The target was the bacterial small ribosomal subunit protein uS15.

Target sequence: MPILKERKWELIRSFQHHDKDTGSPEVQIAILTERINKLTEHMKQNKKDLHSRRGLIAMVNKRKALLDYLKRKNYQKYLEVSEKLNLRVKN

Starting nanobody, numbered sequentially along the chain: QVQLVESGGGLVQAGGSLRLSCAASGFTFSSEFMRWYRQAPGKEREWVAAIKSDGSETYYADSVKGRFTISRDNAKNTVYLQMNSLKPEDTAVYYCNVVLEASPFYDAAYWGQGTQVTVSA

A model of the two together, with the target as the first chain:
Amino acid sequence: MPILKERKWELIRSFQHHDKDTGSPEVQIAILTERINKLTEHMKQNKKDLHSRRGLIAMVNKRKALLDYLKRKNYQKYLEVSEKLNLRVKN
Amino acid sequence: QVQLVESGGGLVQAGGSLRLSCAASGFTFSSEFMRWYRQAPGKEREWVAAIKSDGSETYYADSVKGRFTISRDNAKNTVYLQMNSLKPEDTAVYYCNVVLEASPFYDAAYWGQGTQVTVSA
């Protein structure tokens, strides 16, 4: 489920340190979170859609890797992203 | 069922103090990060503070650092927000929050009904 181009730019701006910051881990995590949420709603109504399930698993794993990277490199930013996106933080 | 009940809000003059409480039930409170958020009229809800499950570390938004202190009492399943040196821009509804695993693929955010804090000039 693609996100609208305008929504993608809104997410990018909300996490940017400056206007040219378009590929940072926090921006990628925000975009993935929006896509995961939309695909999750689709999956609640289409439980046997194996293609969507594989896509969801891939996105969740990619987001986890980015979150783990951010946690190692900038713990404060990791917490800020998690709070802004309402992601669970353990420990 | 998860319940979060905030209390302690009110009207206070600038420079004053308030202490908010959030009583939690329906989940293993001592295992979870707890957070405070706030929402001013016409604005999006914003994060204020967070505390680790054991209370060992606390985190704050830049706008409240040095003025607000989050704490918790795991024996009472309660998280607190001590707010000092209050400013009119701190006027908002304050929400307690927890995020729990809802399925293997997503988490669910839970919110209280909020408590109003009004800071007059």

All structures and binding effects described here came from computed models of the complex, and none was measured.

## Design 1: E32D+R35N+V99T

Made on the starting nanobody, the first template, E32D+R35N+V99T was predicted to be deleterious. The binder's Glu32 and Arg35 had formed salt bridges with target Arg88 and Glu83, respectively, while its Val99 lay against target Asn86, Leu87 and Arg88. The replacements shortened the acid, removed the positive charge and made the valine position polar. No reliable binding mode emerged, and the blame could not be divided among them.

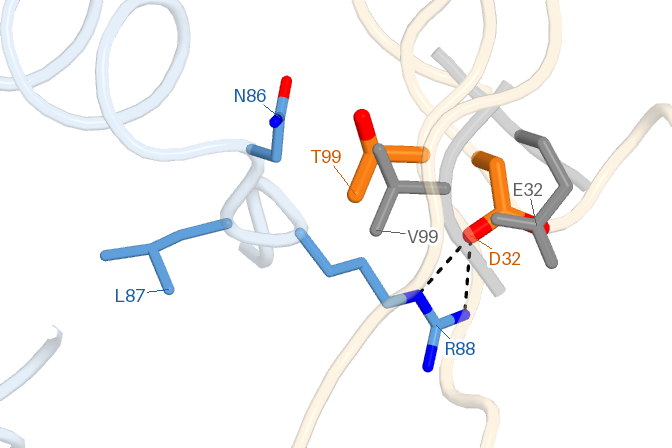
V99T and E32D near target Asn86, Leu87 and Arg88, with old side chains gray, new ones orange and target residues blue. Throughout, dashed lines are the polar contacts of just the one model drawn; some don't hold up in repeat predictions, and the text doesn't count them.

## Design 2: F33Q

F33Q in CDR1 was predicted to boost binding. The phenylalanine had rested on target Val89, whereas the glutamine hydrogen-bonded to target Glu83, suggesting that a polar donor suited this spot beside an acid. Elsewhere, binder Tyr37 settled against target Asn86 and binder Val99 gained a backbone hydrogen bond to target Arg88. Binder Phe105 lost touch with target Leu56, and binder Asp107 lost its hydrogen bond to that arginine's backbone. This design became the template.

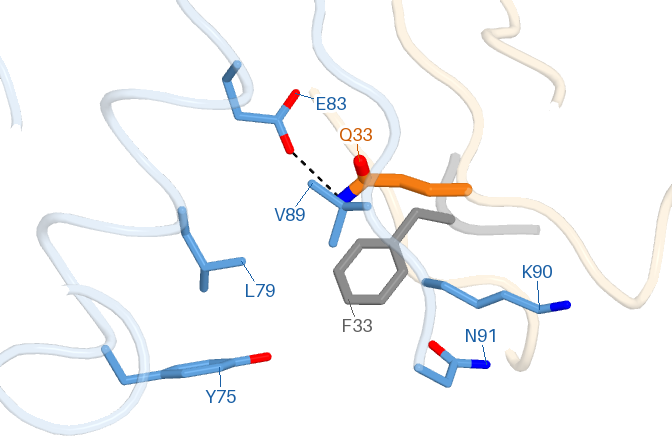
F33Q with target Tyr75, Leu79, Glu83, Val89, Lys90 and Asn91.

## Design 3: R35G

R35G in CDR1 was predicted to be strongly harmful. The arginine had leaned on target Glu83 and Asn86, formed a salt bridge with Glu83 and hydrogen-bonded to the backbone of target Leu87. Glycine has no side chain to do any of this, and the complex could no longer be modelled convincingly. The arginine probably anchored the binder where the target's helix gives way to a loop.

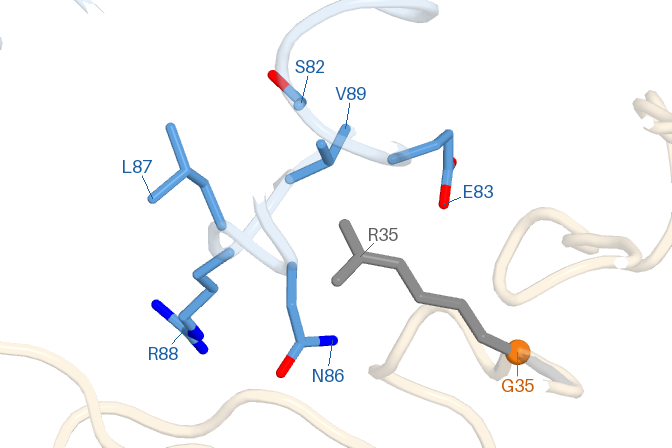
R35G laid onto the template's pose, with target Ser82, Glu83, Asn86, Leu87, Arg88 and Val89.

## Design 4: E101D

The CDR3 replacement E101D was predicted to diminish binding sharply. The glutamate had only grazed target Arg88, yet with aspartate the binder's placement became uncertain. Aspartate keeps the charge on a shorter arm, so reach or loop shape may have mattered, but so faint a contact did not explain the loss.

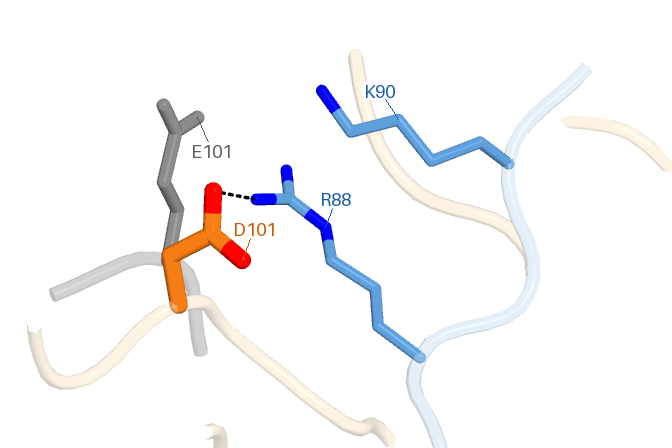
E101D with target Arg88 and Lys90.

## Design 5: Y106K

Y106K, also in CDR3, was predicted to be highly deleterious. The tyrosine had touched target Thr40 and Lys44 in the starting complex but had no consistent partner in the current template, so lost contacts could not explain why the variant found no dependable pose. Perhaps the ring supported the loop, or a positive charge was unwelcome near this basic target.

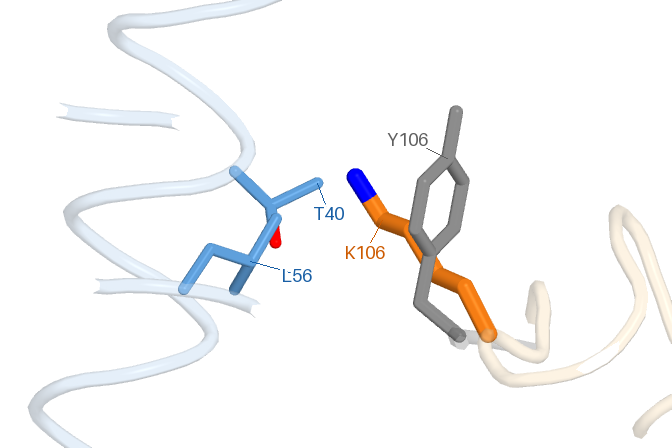
Y106K laid onto the template's pose, with target Thr40 and Leu56.

## Design 6: N97T+L100P+Y106S

Together, the CDR3 replacements N97T+L100P+Y106S were predicted to be very harmful. Binder Asn97 had hydrogen-bonded to target Asn86, binder Leu100 had brushed target Arg88, and binder Tyr106 had no lasting contact. No credible complex remained. Threonine may have been too short for the hydrogen bond, proline may have bent the loop, or the tyrosine ring may again have been missed.

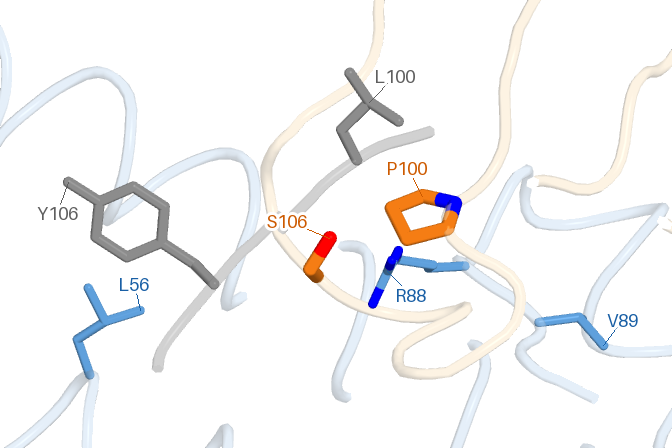
Y106S and L100P laid onto the template's pose, with target Leu56, Arg88 and Val89.

## Design 7: D107N

On its own, D107N was predicted to diminish binding greatly. This CDR3 aspartate had lain against target Arg88, and the asparagine variant could not be placed reliably. The two side chains are nearly the same shape, so the negative charge was probably what counted beside the arginine, even without a modelled salt bridge.

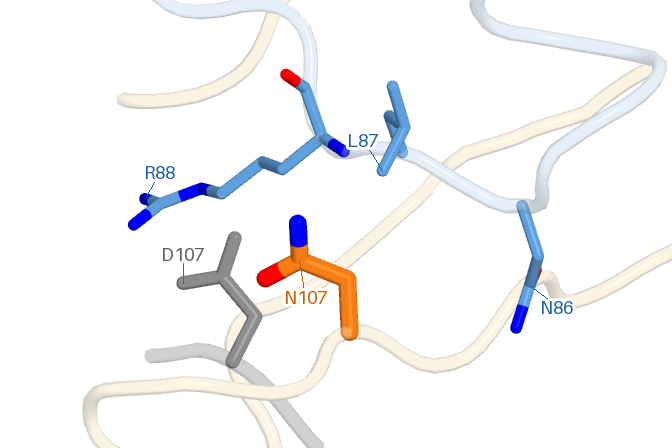
D107N with target Asn86, Leu87 and Arg88.

## Design 8: S103G+F105Y+A109S

The CDR3 combination S103G+F105Y+A109S was predicted to be beneficial. Binder position 103 had no regular target contact before or after, and Tyr105 sat on target Ile57 as the phenylalanine had. At binder position 109, the alanine's light touch on target Asn86 became a hydrogen bond from serine. That bond was a plausible source of the gain, though it was not isolated. All three replacements passed into the new template.

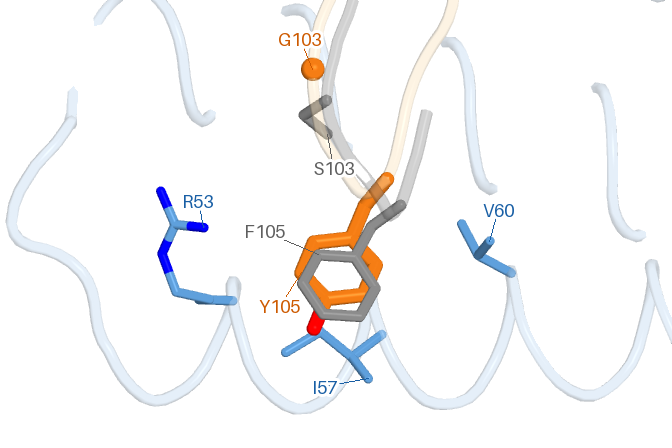
F105Y and S103G with target Arg53, Ile57 and Val60.

## Design 9: A50V+N97P+Y105F

A50V+N97P+Y105F was predicted to be severely deleterious. Binder Ala50 in CDR2 had just reached target Glu83, binder Asn97 had hydrogen-bonded to target Asn86, and binder Tyr105 had rested on target Ile57. The variant had no trustworthy pose. Since earlier templates had accommodated Phe105, the likelier causes were valine crowding the acid or proline removing the hydrogen bond and straining the backbone.

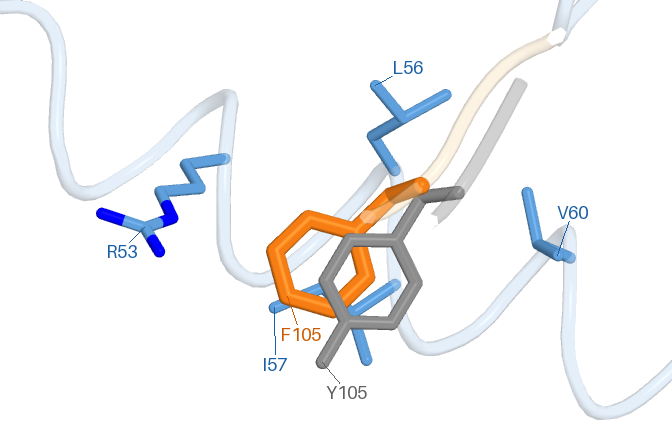
Y105F with target Arg53, Leu56, Ile57 and Val60.

## Design 10: Y59I+Y105Q+D107F

Combining Y59I+Y105Q+D107F was predicted to diminish binding substantially. Binder Ile59 in CDR2 still met target Leu79, and binder Phe107 still lay against target Arg88, but binder Gln105 only skimmed target Ile57, where tyrosine had sat firmly. A polar amide is a poor match for that hydrophobic surface, and the charge at 107 was gone, as in D107N. Either could have contributed, as could losing the ring at 59.

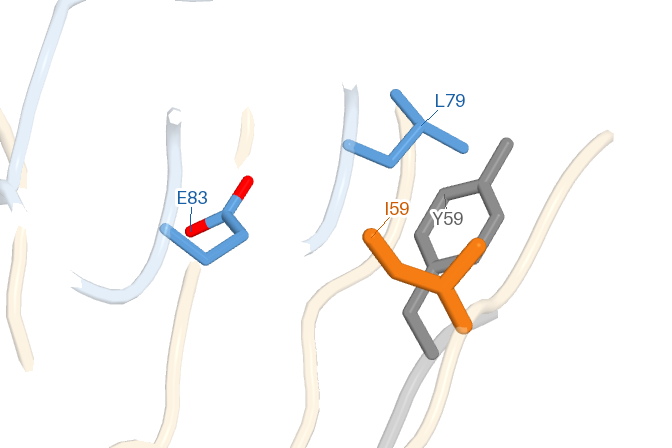
Y59I with target Leu79 and Glu83.

## Design 11: Y59F+L100N

The pair Y59F+L100N was predicted to be harmful. Binder Phe59 kept the tyrosine's contact with target Leu79, and binder Asn100 grazed target Arg88 as leucine had. However, neighboring Val99 lost its backbone hydrogen bond to that arginine. The replacement at 100 may have shifted CDR3, although a role for the missing tyrosine hydroxyl could not be excluded.

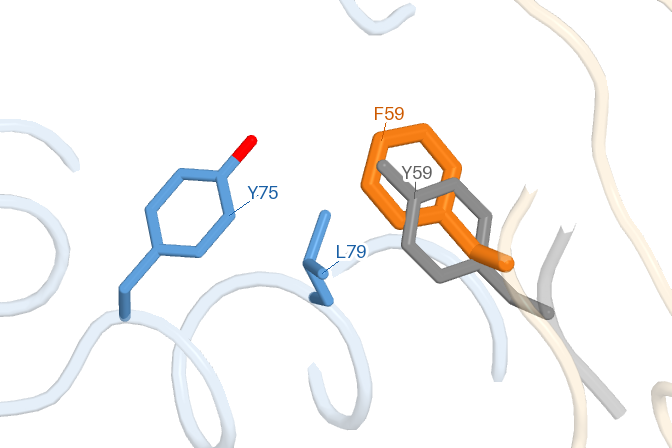
Y59F with target Tyr75 and Leu79.

## Design 12: R35G

R35G, now made on the template carrying Ser109, was again predicted to be strongly deleterious. Without the arginine's salt bridge to target Glu83 and its hydrogen bond to the backbone of target Leu87, no stable placement was found. The improvements in CDR3 evidently could not compensate.

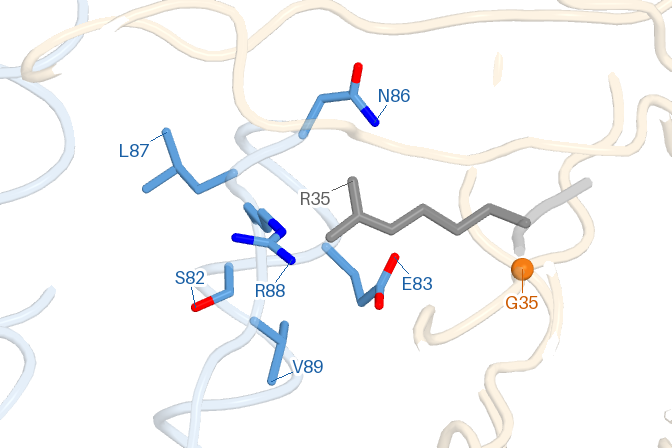
R35G with target Ser82, Glu83, Asn86, Leu87, Arg88 and Val89.

## Design 13: S31H+Y105V

S31H+Y105V was predicted to be neutral. In CDR1, His31 lightly touched target Asn91, where serine had made no steady contact. Binder Val105 traded the tyrosine's firm contact with target Ile57 for glancing ones with Ile57 and Val60, and binder Glu101 drew against target Arg88. Small gains and losses may have cancelled, and a ring at 105 appeared dispensable. The template was unchanged.

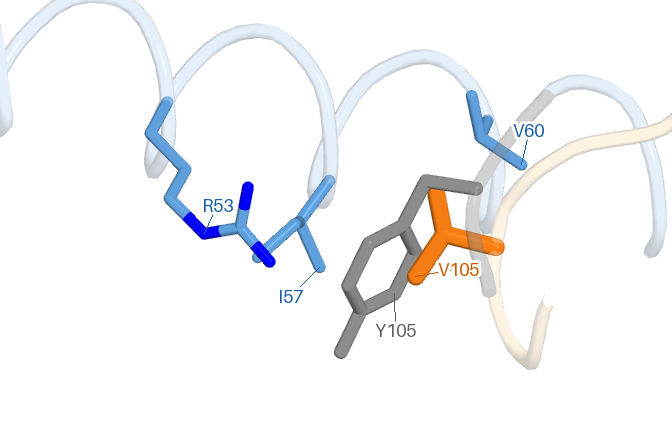
Y105V with target Arg53, Ile57 and Val60.

## Design 14: E57S

In CDR2, E57S was predicted to be harmless, though no improvement. Neither the glutamate nor the serine engaged the target consistently, which probably explained why size and charge mattered so little here. The replacement was not kept.

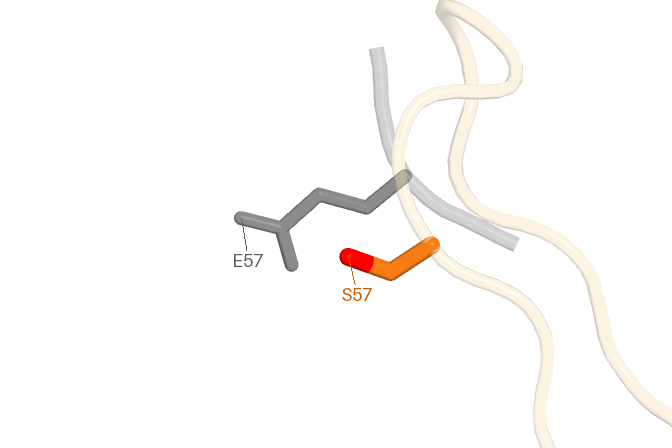
E57S, with no target residue close enough to be drawn.

## Design 15: R35Q+V99N+Y105L

R35Q+V99N+Y105L was predicted to diminish binding drastically. In the template, binder Arg35 had held target Glu83 and Leu87, binder Val99 had nestled against target Asn86 and Arg88, and binder Tyr105 had covered target Ile57. The variant gave no convincing complex. Glutamine cannot form a salt bridge, and R35G had been damaging alone, so position 35 was the main suspect. The other two replacements could not be judged separately.

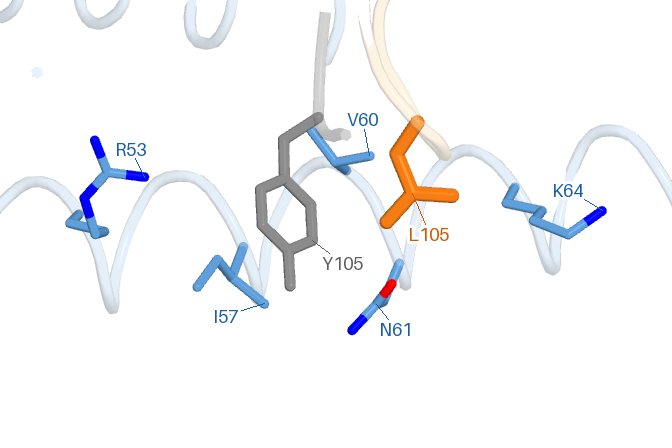
Y105L laid onto the template's pose, with target Arg53, Ile57, Val60, Asn61 and Lys64.

## Design 16: Q33R+Y105L

Q33R+Y105L was predicted to be highly beneficial. Binder Arg33 turned the glutamine's hydrogen bond with target Glu83 into a salt bridge and also lay along target Val89 and Asn91. Binder Leu105 fitted against target Arg53, Leu56 and Ile57, where tyrosine had engaged only Ile57. A hydrogen bond also formed between the backbones of binder Ser53 and target Asn91.

Arginine seemed to combine the polar interaction of glutamine with the packing of the original phenylalanine, while leucine apparently suited the helix surface. Neither was tested alone, so the credit was shared. This design became the template.

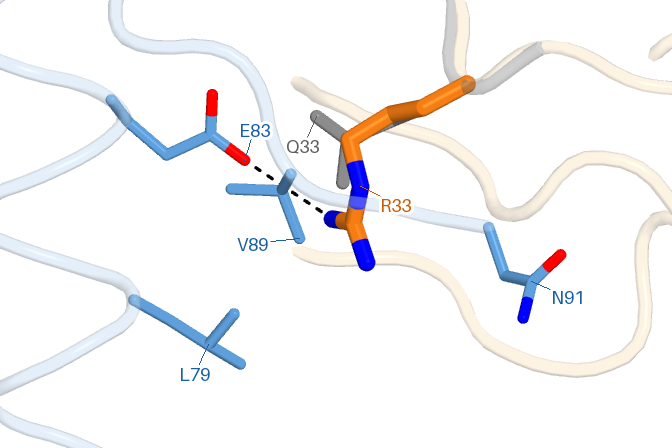
Q33R with target Leu79, Glu83, Val89 and Asn91.

## Design 17: R33Y+L105N+S109D

The replacements R33Y+L105N+S109D were predicted to be very harmful. Tyrosine could not reproduce binder Arg33's salt bridge to target Glu83, and asparagine put a polar group where binder Leu105 had met target Leu56 and Ile57. Aspartate brought a charge where binder Ser109 had hydrogen-bonded to target Asn86. The pose became unreliable, and any of these changes might have been responsible.

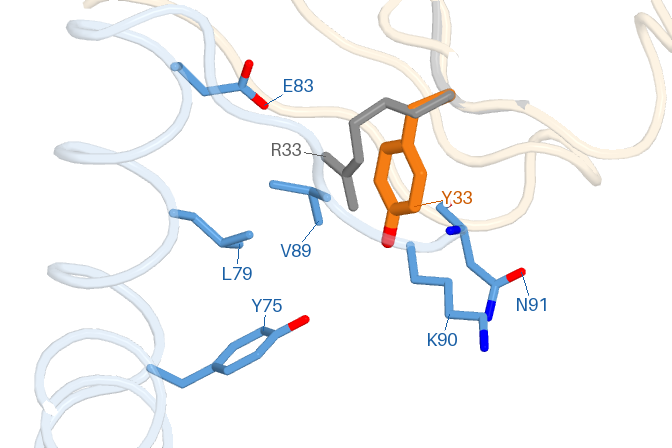
R33Y laid onto the template's pose, with target Tyr75, Leu79, Glu83, Val89, Lys90 and Asn91.

## Design 18: S109L

S109L in CDR3 was predicted to diminish binding. Leucine still touched target Asn86 but could not make the serine's hydrogen bond, and binder Val99 lost its own contact with that asparagine. A small polar side chain apparently fitted here better than a bulky hydrophobic one.

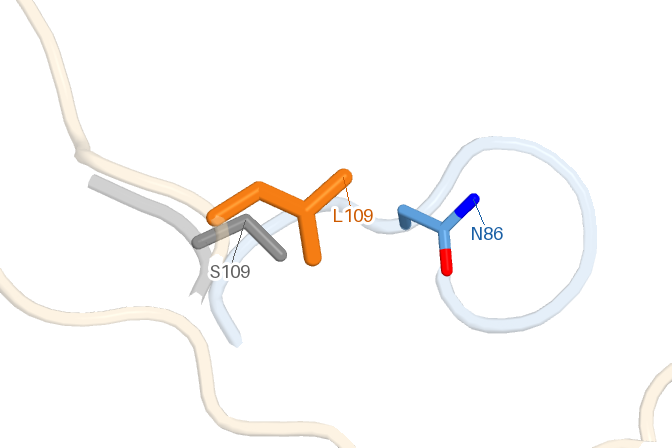
S109L with target Asn86.

## What the predictions favored

The best overall was design 16, which carried F33R+S103G+F105L+A109S relative to the start. Its interface was modelled with confidence, and it was predicted to bind far better than the starting nanobody.

Final sequence: QVQLVESGGGLVQAGGSLRLSCAASGFTFSSERMRWYRQAPGKEREWVAAIKSDGSETYYADSVKGRFTISRDNAKNTVYLQMNSLKPEDTAVYYCNVVLEAGPLYDASYWGQGTQVTVSA

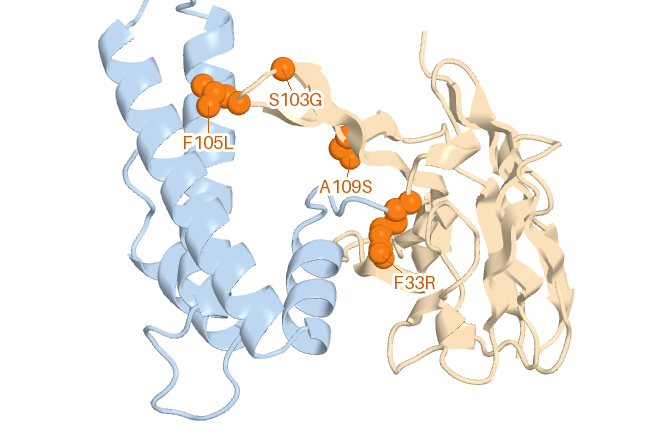
The whole final complex, with the target pale blue, the binder pale orange and side chains that differ from the start as orange spheres.

The predictions favored a binder centered on the target's C-terminal stretch from Glu83 to Asn91. Target Glu83 was best served by arginines at binder positions 33 and 35, with framework Tyr37 and Trp47 alongside. Target Asn86 took hydrogen bonds from binder Tyr37, Asn97 and Ser109, with Val99 and Trp111 packed around it. Target Arg88 suited acidic neighbors: binder Glu32 formed the salt bridge, and Asp107 and Glu101 each tolerated not even a conservative replacement.

Hydrophobic side chains were favored farther out, with binder Tyr59 on target Leu79 and binder Leu105 on the helix bearing target Leu56 and Ile57. The models argued against removing binder Arg35, neutralizing Asp107, shortening Glu101, putting lysine at 106 or placing a bulky hydrophobic residue at 109. Prolines in CDR3 and polar amides at 105 also looked best avoided, although they were only ever tested alongside other replacements.